Engineer: The target is a DUF7660 domain-containing protein from Magnetospira sp.: MSKMDEEAYFEVLHRLEEKVSSPEDLSEFVAFLEEGYLAGAWEEQDASEYVGGIQGVLNGLEGLCMNYGYEYPEQPSWAWFARILRVAFGHS

The starting binder is a nanobody: QLQLVESGGGLVQAGGSLRLSCTASGSVYSMGWFRQGPGKEREFVAVINLKSGRIMYVDSVKGRFTISRDNAKNTLYLQMNSLKSEDTAVYYCAAKSEDDLSVRYWGKGTRVTVSS

Where do they meet?

Analyst: On a largely helical surface. Numbering runs sequentially along each chain, with no antibody scheme. Binder K51 pairs with target E28, binder K96 and R104 with target E34, and binder K62 with target D5. Binder N49 hydrogen-bonds to target E35, while target Y9, F32, L38 and A39 offer nonpolar surface. Every structure and effect here comes from computational prediction, and none is measured.

Engineer: Binder K51 lies against target E28 and forms a salt bridge with it. Will the target be bound less tightly after K51G?

Analyst: Yes, less tightly, by prediction. The variant cannot be placed reliably. Glycine removes both the charge and the long side chain, which probably explains the loss. The starting design remains our reference, the best so far.

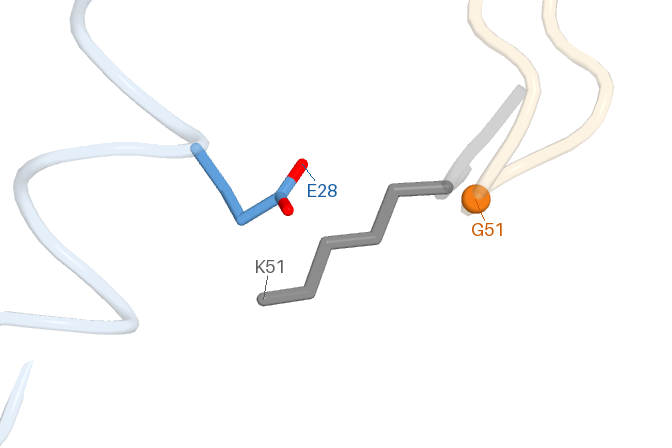
K51G near target E28, with the old side chain gray, the new residue orange and the target blue. Dashes in these pictures mark polar contacts in a single prediction; some don't hold up in repeat predictions, and the text doesn't count them.

Engineer: Binder N49 hydrogen-bonds to target E35, and binder R54 rests on target F32. How does N49R with R54M compare in affinity?

Analyst: It is predicted to fall far short of the reference. No dependable binding geometry emerges, and this pair alone cannot show which mutation is responsible.

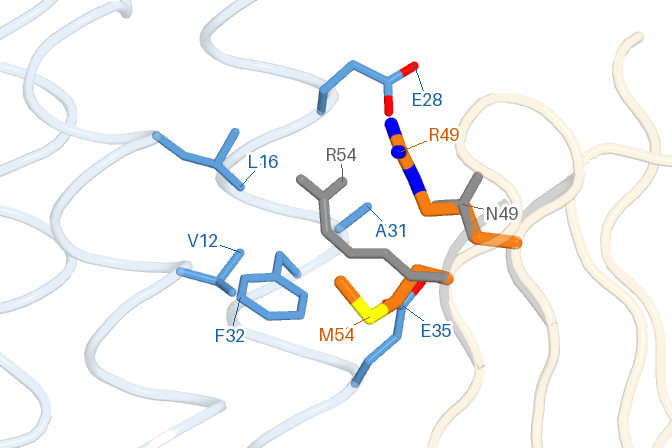
N49R and R54M among target V12, L16, E28, A31, F32 and E35.

Engineer: If only R54M goes in, replacing that arginine on target F32, is the complex more or less stable?

Analyst: More stable in the model, so R54M is carried forward. Methionine contacts target A8, Y9 and F32, a patch that likely prefers a nonpolar partner to a charge. The pose shifts, adding hydrogen bonds from binder S30 to target E35 and from binder D59 to the target's M1 backbone, while binder L101 meets target E28. This points to N49R as the problem in the previous pair.

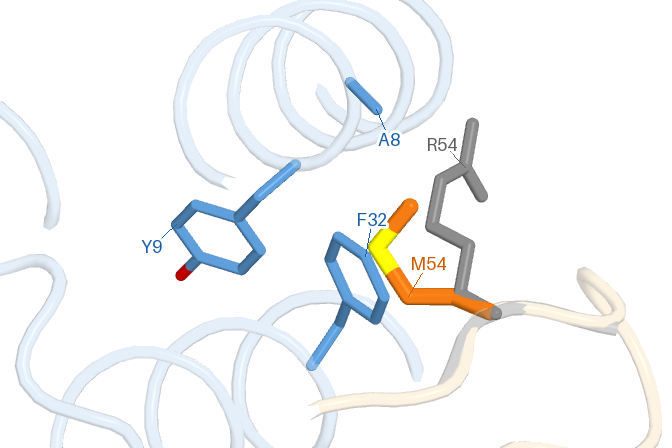
R54M beside target A8, Y9 and F32.

Engineer: Binder M54 now covers that patch, and K51 still pairs with target E28. Give a verdict on K51G with M54S: tighter, looser or the same?

Analyst: Looser, as computed. Glycine only grazes target E28, serine keeps just target F32, and binder L101 leaves target A31. Both shortened side chains give up contact, so either may contribute.

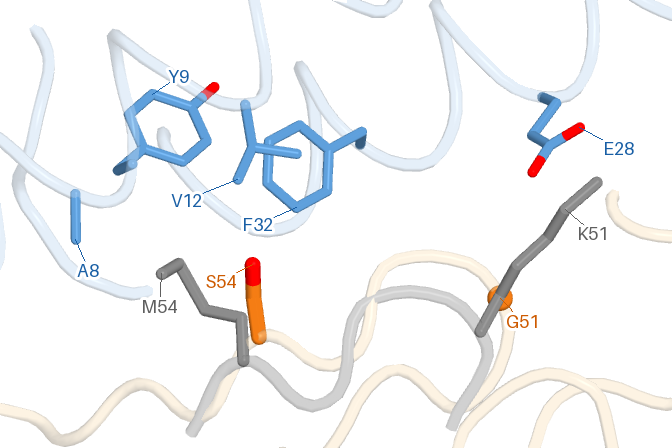
K51G and M54S with target A8, Y9, V12, E28 and F32.

Engineer: Binder R104 forms a salt bridge with target E34. Does R104F weaken binding?

Analyst: No, predicted binding is about equally tight, and the reference stands. The ring settles on target L38, binder Y29 hydrogen-bonds to the target's E28 backbone, and binder V47 meets target E35. These gains plausibly offset the lost charge pair.

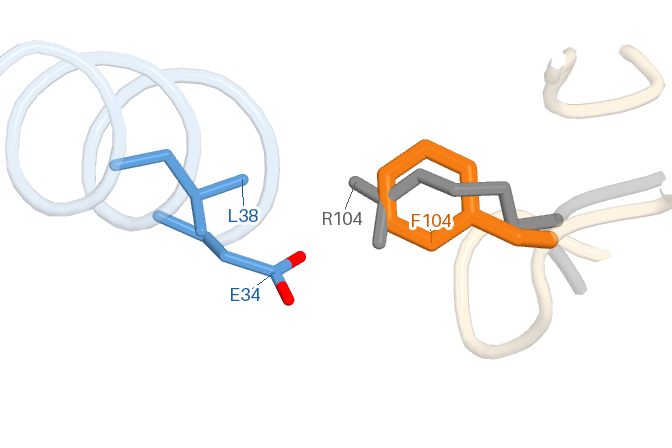
R104F beside target E34 and L38.

Engineer: How does R104L, removing the same bridge to target E34, compare with the reference?

Analyst: Its predicted affinity falls short. Leucine hardly reaches target L38, so it seems to replace the bridge less well than the larger ring does. Binder M54 gains target V12, binder Y57 makes a backbone hydrogen bond to target D5, and binder D59 switches its hydrogen bond from target M1 to S2, evidently without making up the difference.

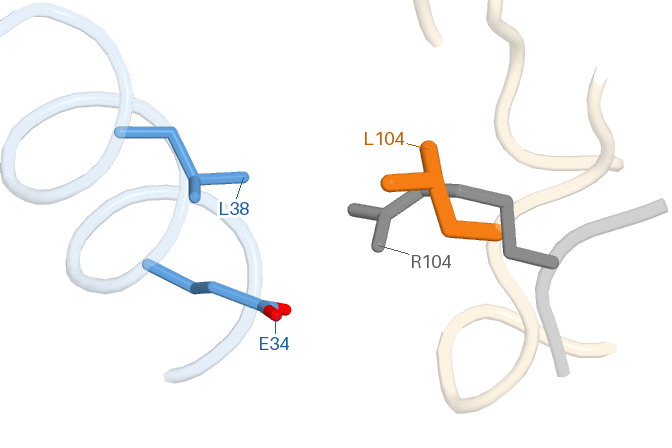
R104L beside target E34 and L38.

Engineer: Binder M54 touches target A8, Y9 and F32, and binder M56 touches target M1, Y9, E35 and A39. Would M54L with M56Y make the complex more or less stable?

Analyst: About equally stable in the prediction, so neither is kept. Leucine trades target Y9 for V12, and tyrosine retains the partners of M56, though binder S30 loses its bond to target E35. Broadly preserved packing may explain the tie.

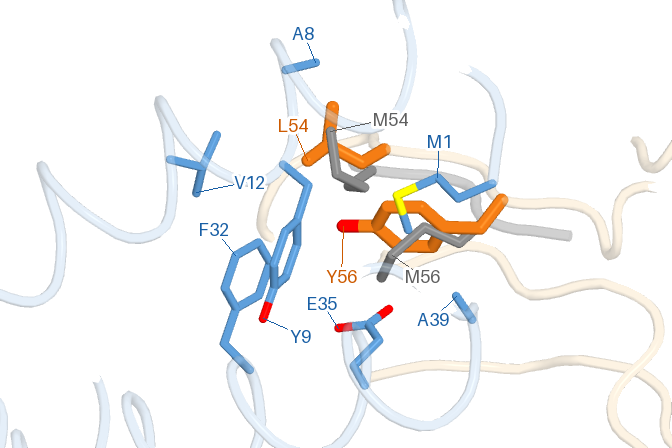
M54L and M56Y against target M1, A8, Y9, V12, F32, E35 and A39.

Engineer: Binder I55 has no persistent target contact, unlike its neighbour M56. What is the verdict on I55T with M56Y?

Analyst: Far looser by prediction, with no trustworthy pose. Threonine might disturb the nanobody's own packing beside the interface, but the contacts do not explain the size of the drop.

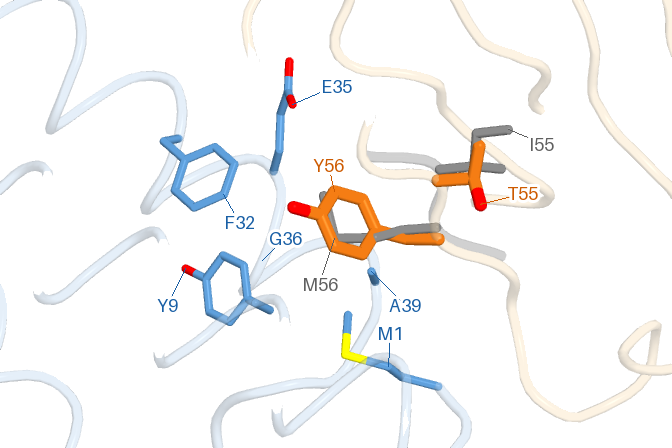
I55T and M56Y with target M1, Y9, F32, E35, G36 and A39.

Engineer: Binder K96 makes a salt bridge to target E34. Will the target be held less tightly after K96I?

Analyst: Yes, less tightly in the model, and the binder's placement becomes uncertain. A branched hydrocarbon cannot pair with a carboxylate, so the missing bridge is the likely cause.

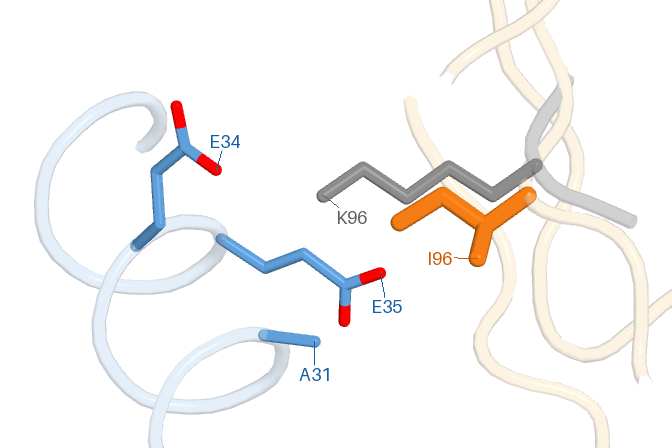
K96I near target A31, E34 and E35.

Engineer: Binder Y29 leans on target E28. How does the Y29L variant compare in affinity?

Analyst: It is expected to match the reference closely, and Y29 stays. Leucine still touches target E28. Binder V47 gains target E35, while binder L101 loses target E28 and A31. Neither the ring nor its hydroxyl appears essential here.

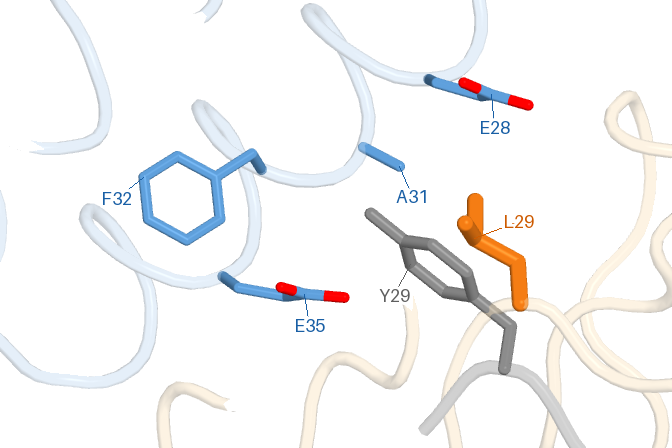
Y29L near target E28, A31, F32 and E35.

Engineer: Binder K51 pairs with target E28, and binder M56 spans target M1, Y9, E35 and A39. Is the complex more or less stable with K51G and M56Y?

Analyst: Less stable, as modelled. Glycine makes no lasting contact, tyrosine misses target E35, and binder M54 slips off target F32. That fits the earlier cost of K51G, although M56Y may share the blame.

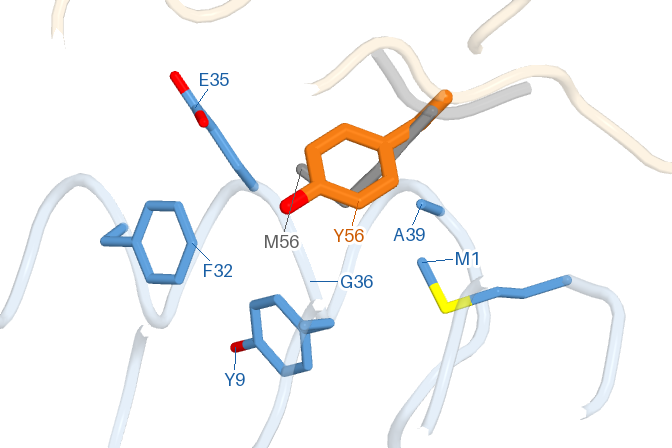
M56Y, one mutation of the pair, with target M1, Y9, F32, E35, G36 and A39.

Engineer: And M56Y alone, starting from those same methionine contacts: tighter, looser or the same?

Analyst: Predicted looser. Target E35 loses both its contact with binder position 56 and its hydrogen bond from binder S30, though binder M54 gains target V12. The rigid ring probably fits less readily than flexible methionine. The tie alongside M54L suggests that the cost depends on its neighbours.

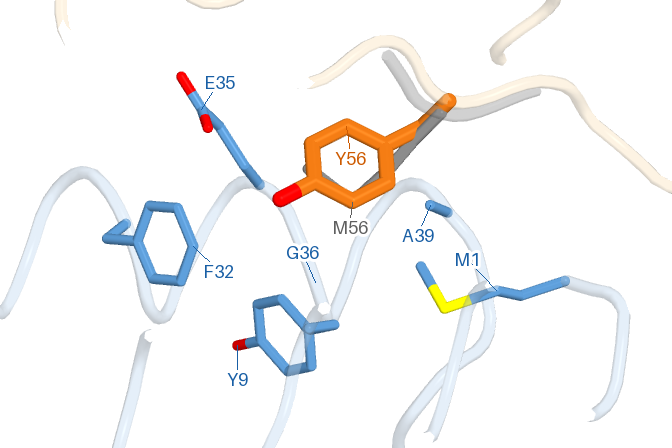
M56Y among target M1, Y9, F32, E35, G36 and A39.

Engineer: Binder Y29 rests on target E28. Will binding be weaker if Y29F accompanies that M56Y mutation?

Analyst: Yes, it is computed to be weaker. Phenylalanine touches target E28 and A31, but tyrosine keeps only target M1 and Y9. Binder S30 loses target E35, binder M54 loses target Y9, and binder L101 exchanges target A31 for S27. Y29F apparently cannot rescue M56Y.

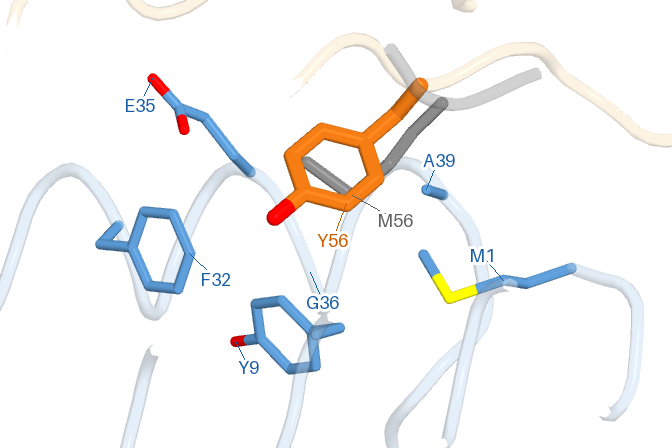
The M56Y site of this variant, with target M1, Y9, F32, E35, G36 and A39.

Engineer: Binder M54 sits on target A8, Y9 and F32. How does M54I compare with the reference?

Analyst: Its predicted affinity is a close match, so methionine stays. Like leucine, isoleucine contacts target A8, V12 and F32. The patch seems to accept several nonpolar side chains of this size.

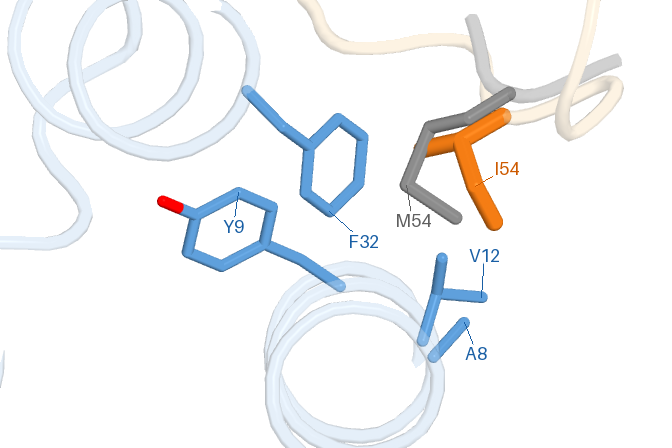
M54I against target A8, Y9, V12 and F32.

Engineer: Neither E98 nor V103 of the binder consistently touches the target. Would E98Y with V103K make the complex more or less stable?

Analyst: More stable by prediction, and both enter the reference. Tyrosine lies against target E28, while lysine finds no steady partner. Binder Y29 hydrogen-bonds to the target's E28 backbone, and binder V47 meets target E35. Added packing and a more positive charge facing an acidic surface could both help, but neither mutation can be credited separately.

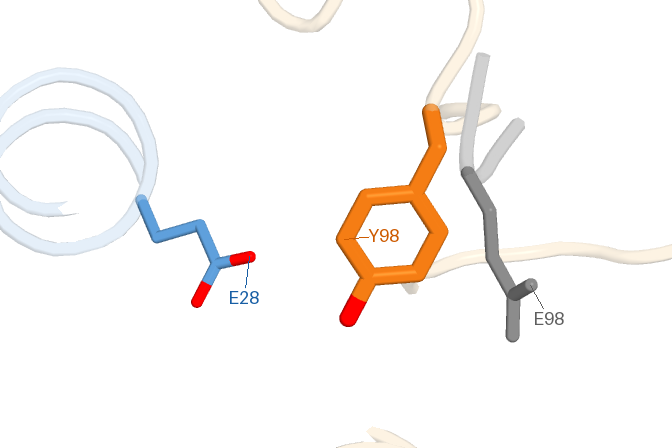
E98Y beside target E28.

Engineer: Binder S30 and N49 both hydrogen-bond to target E35, and N49 also presses against it. Your verdict on S30D with N49Y?

Analyst: Far looser in the model, with no reliable arrangement of the complex. Aspartate probably repels target E35, and tyrosine may crowd a space suited to asparagine. Their shares of the loss are unknown.

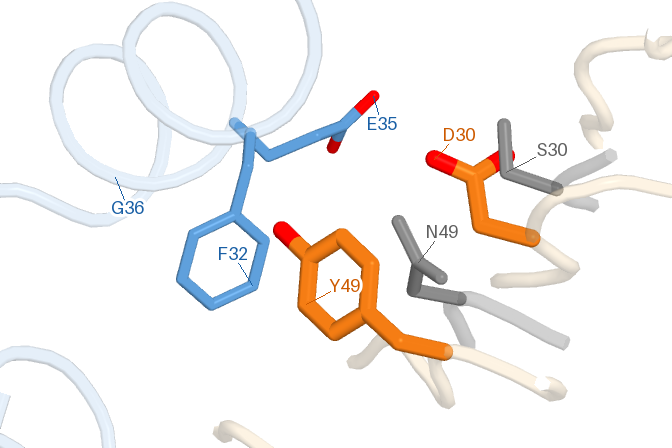
S30D and N49Y near target F32, E35 and G36.

Engineer: Binder S30 bonds to target E35, and binder M54 covers target A8, Y9 and F32. Will S30K with M54K loosen binding?

Analyst: Yes, greatly, according to the prediction, and the pose is unresolved. Lysine may be too long to replace serine, and at binder position 54 it returns a charge to the nonpolar patch. Extra positive charge evidently does not help everywhere.

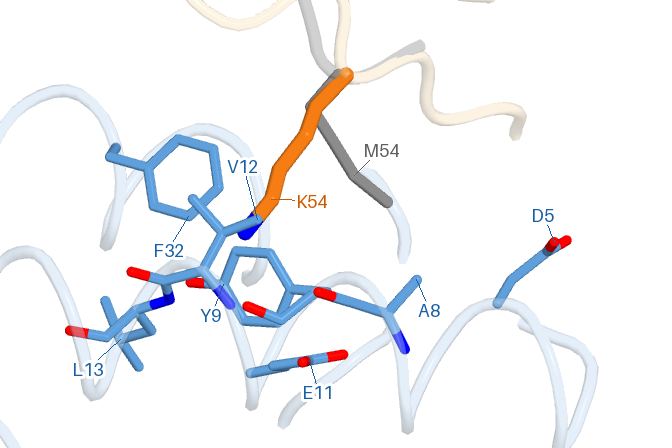
M54K among target D5, A8, Y9, E11, V12, L13 and F32.

Engineer: Binder S52 only brushes target V12 and F32. How does S52E compare in affinity?

Analyst: It is predicted to outperform the reference and is carried forward. Glutamate lies against target V12, L16 and F32, and binder M54 also reaches V12. No salt bridge appears, so the benefit probably comes from the longer side chain's packing.

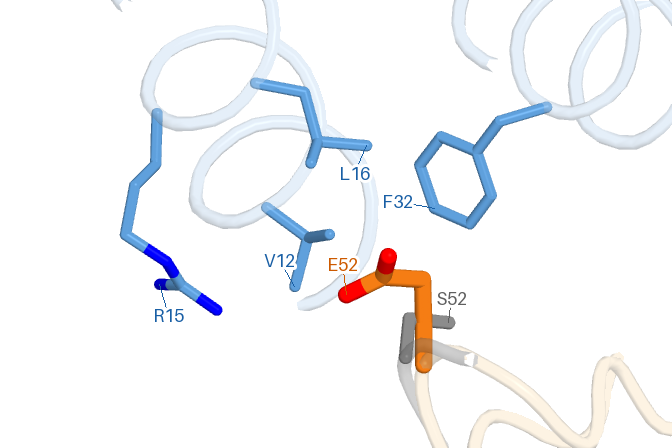
S52E with target V12, R15, L16 and F32.

Engineer: Binder V28 has no regular contact with the target. Would V28T make the complex more or less stable?

Analyst: About equally stable, as computed, and valine stays. Threonine has a similar shape and no lasting contact either, which probably explains why little changes.

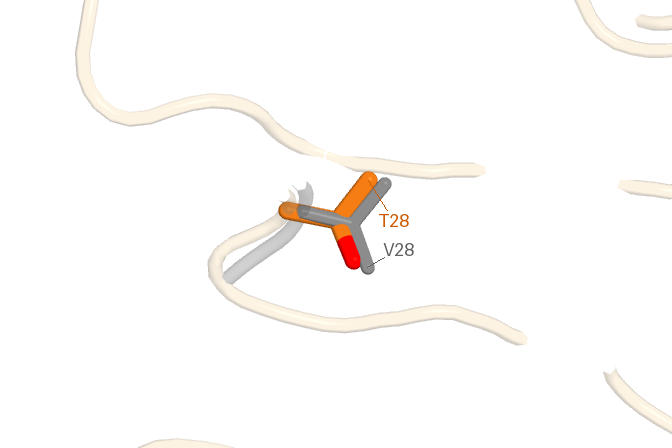
V28T on the binder, with no target residue close enough to draw.

Engineer: Which design comes out best overall?

Analyst: The one carrying S52E, R54M, E98Y and V103K, which has a confidently modelled interface and is predicted to bind far better than the start: QLQLVESGGGLVQAGGSLRLSCTASGSVYSMGWFRQGPGKEREFVAVINLKEGMIMYVDSVKGRFTISRDNAKNTLYLQMNSLKSEDTAVYYCAAKSYDDLSKRYWGKGTRVTVSS

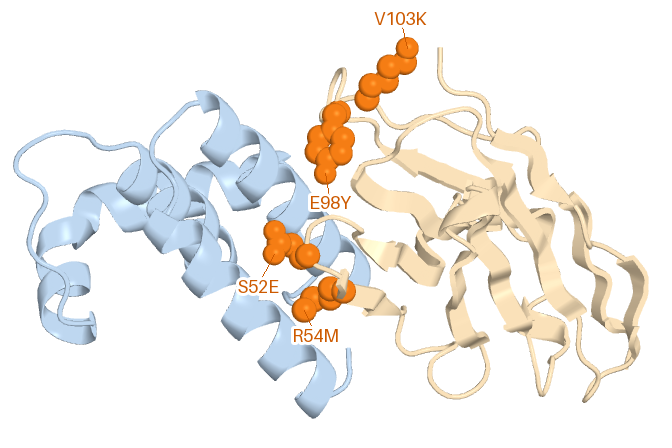
The whole final complex, with the target pale blue, the binder pale orange and side chains that differ from the start as orange spheres.

Engineer: What does this target want from a binder?

Analyst: The predictions favor nonpolar packing beside well-placed partners for the target's acidic residues. Binder position 54 suits methionine or a similar hydrophobic side chain against target A8, Y9, V12 and F32. Binder E52 extends that packing to target L16, and flexible methionine is preferred at binder position 56.

They also favor keeping the small hydrogen-bond donors S30 and N49 at target E35, with binder K51 at target E28 and binder K96 at target E34. Binder position 104 accepts arginine for target E34 or phenylalanine for target L38, and position 29 tolerates leucine. Binder Y98 and K103 are supported only as a pair.

In the binder, the predictions argue against removing K51 or K96, placing a positive charge at 54, or using leucine at 104 and, in most settings, tyrosine at 56. Bulky or charged replacements at 30 and 49 also look risky, as does I55T, though that evidence comes from combined mutations.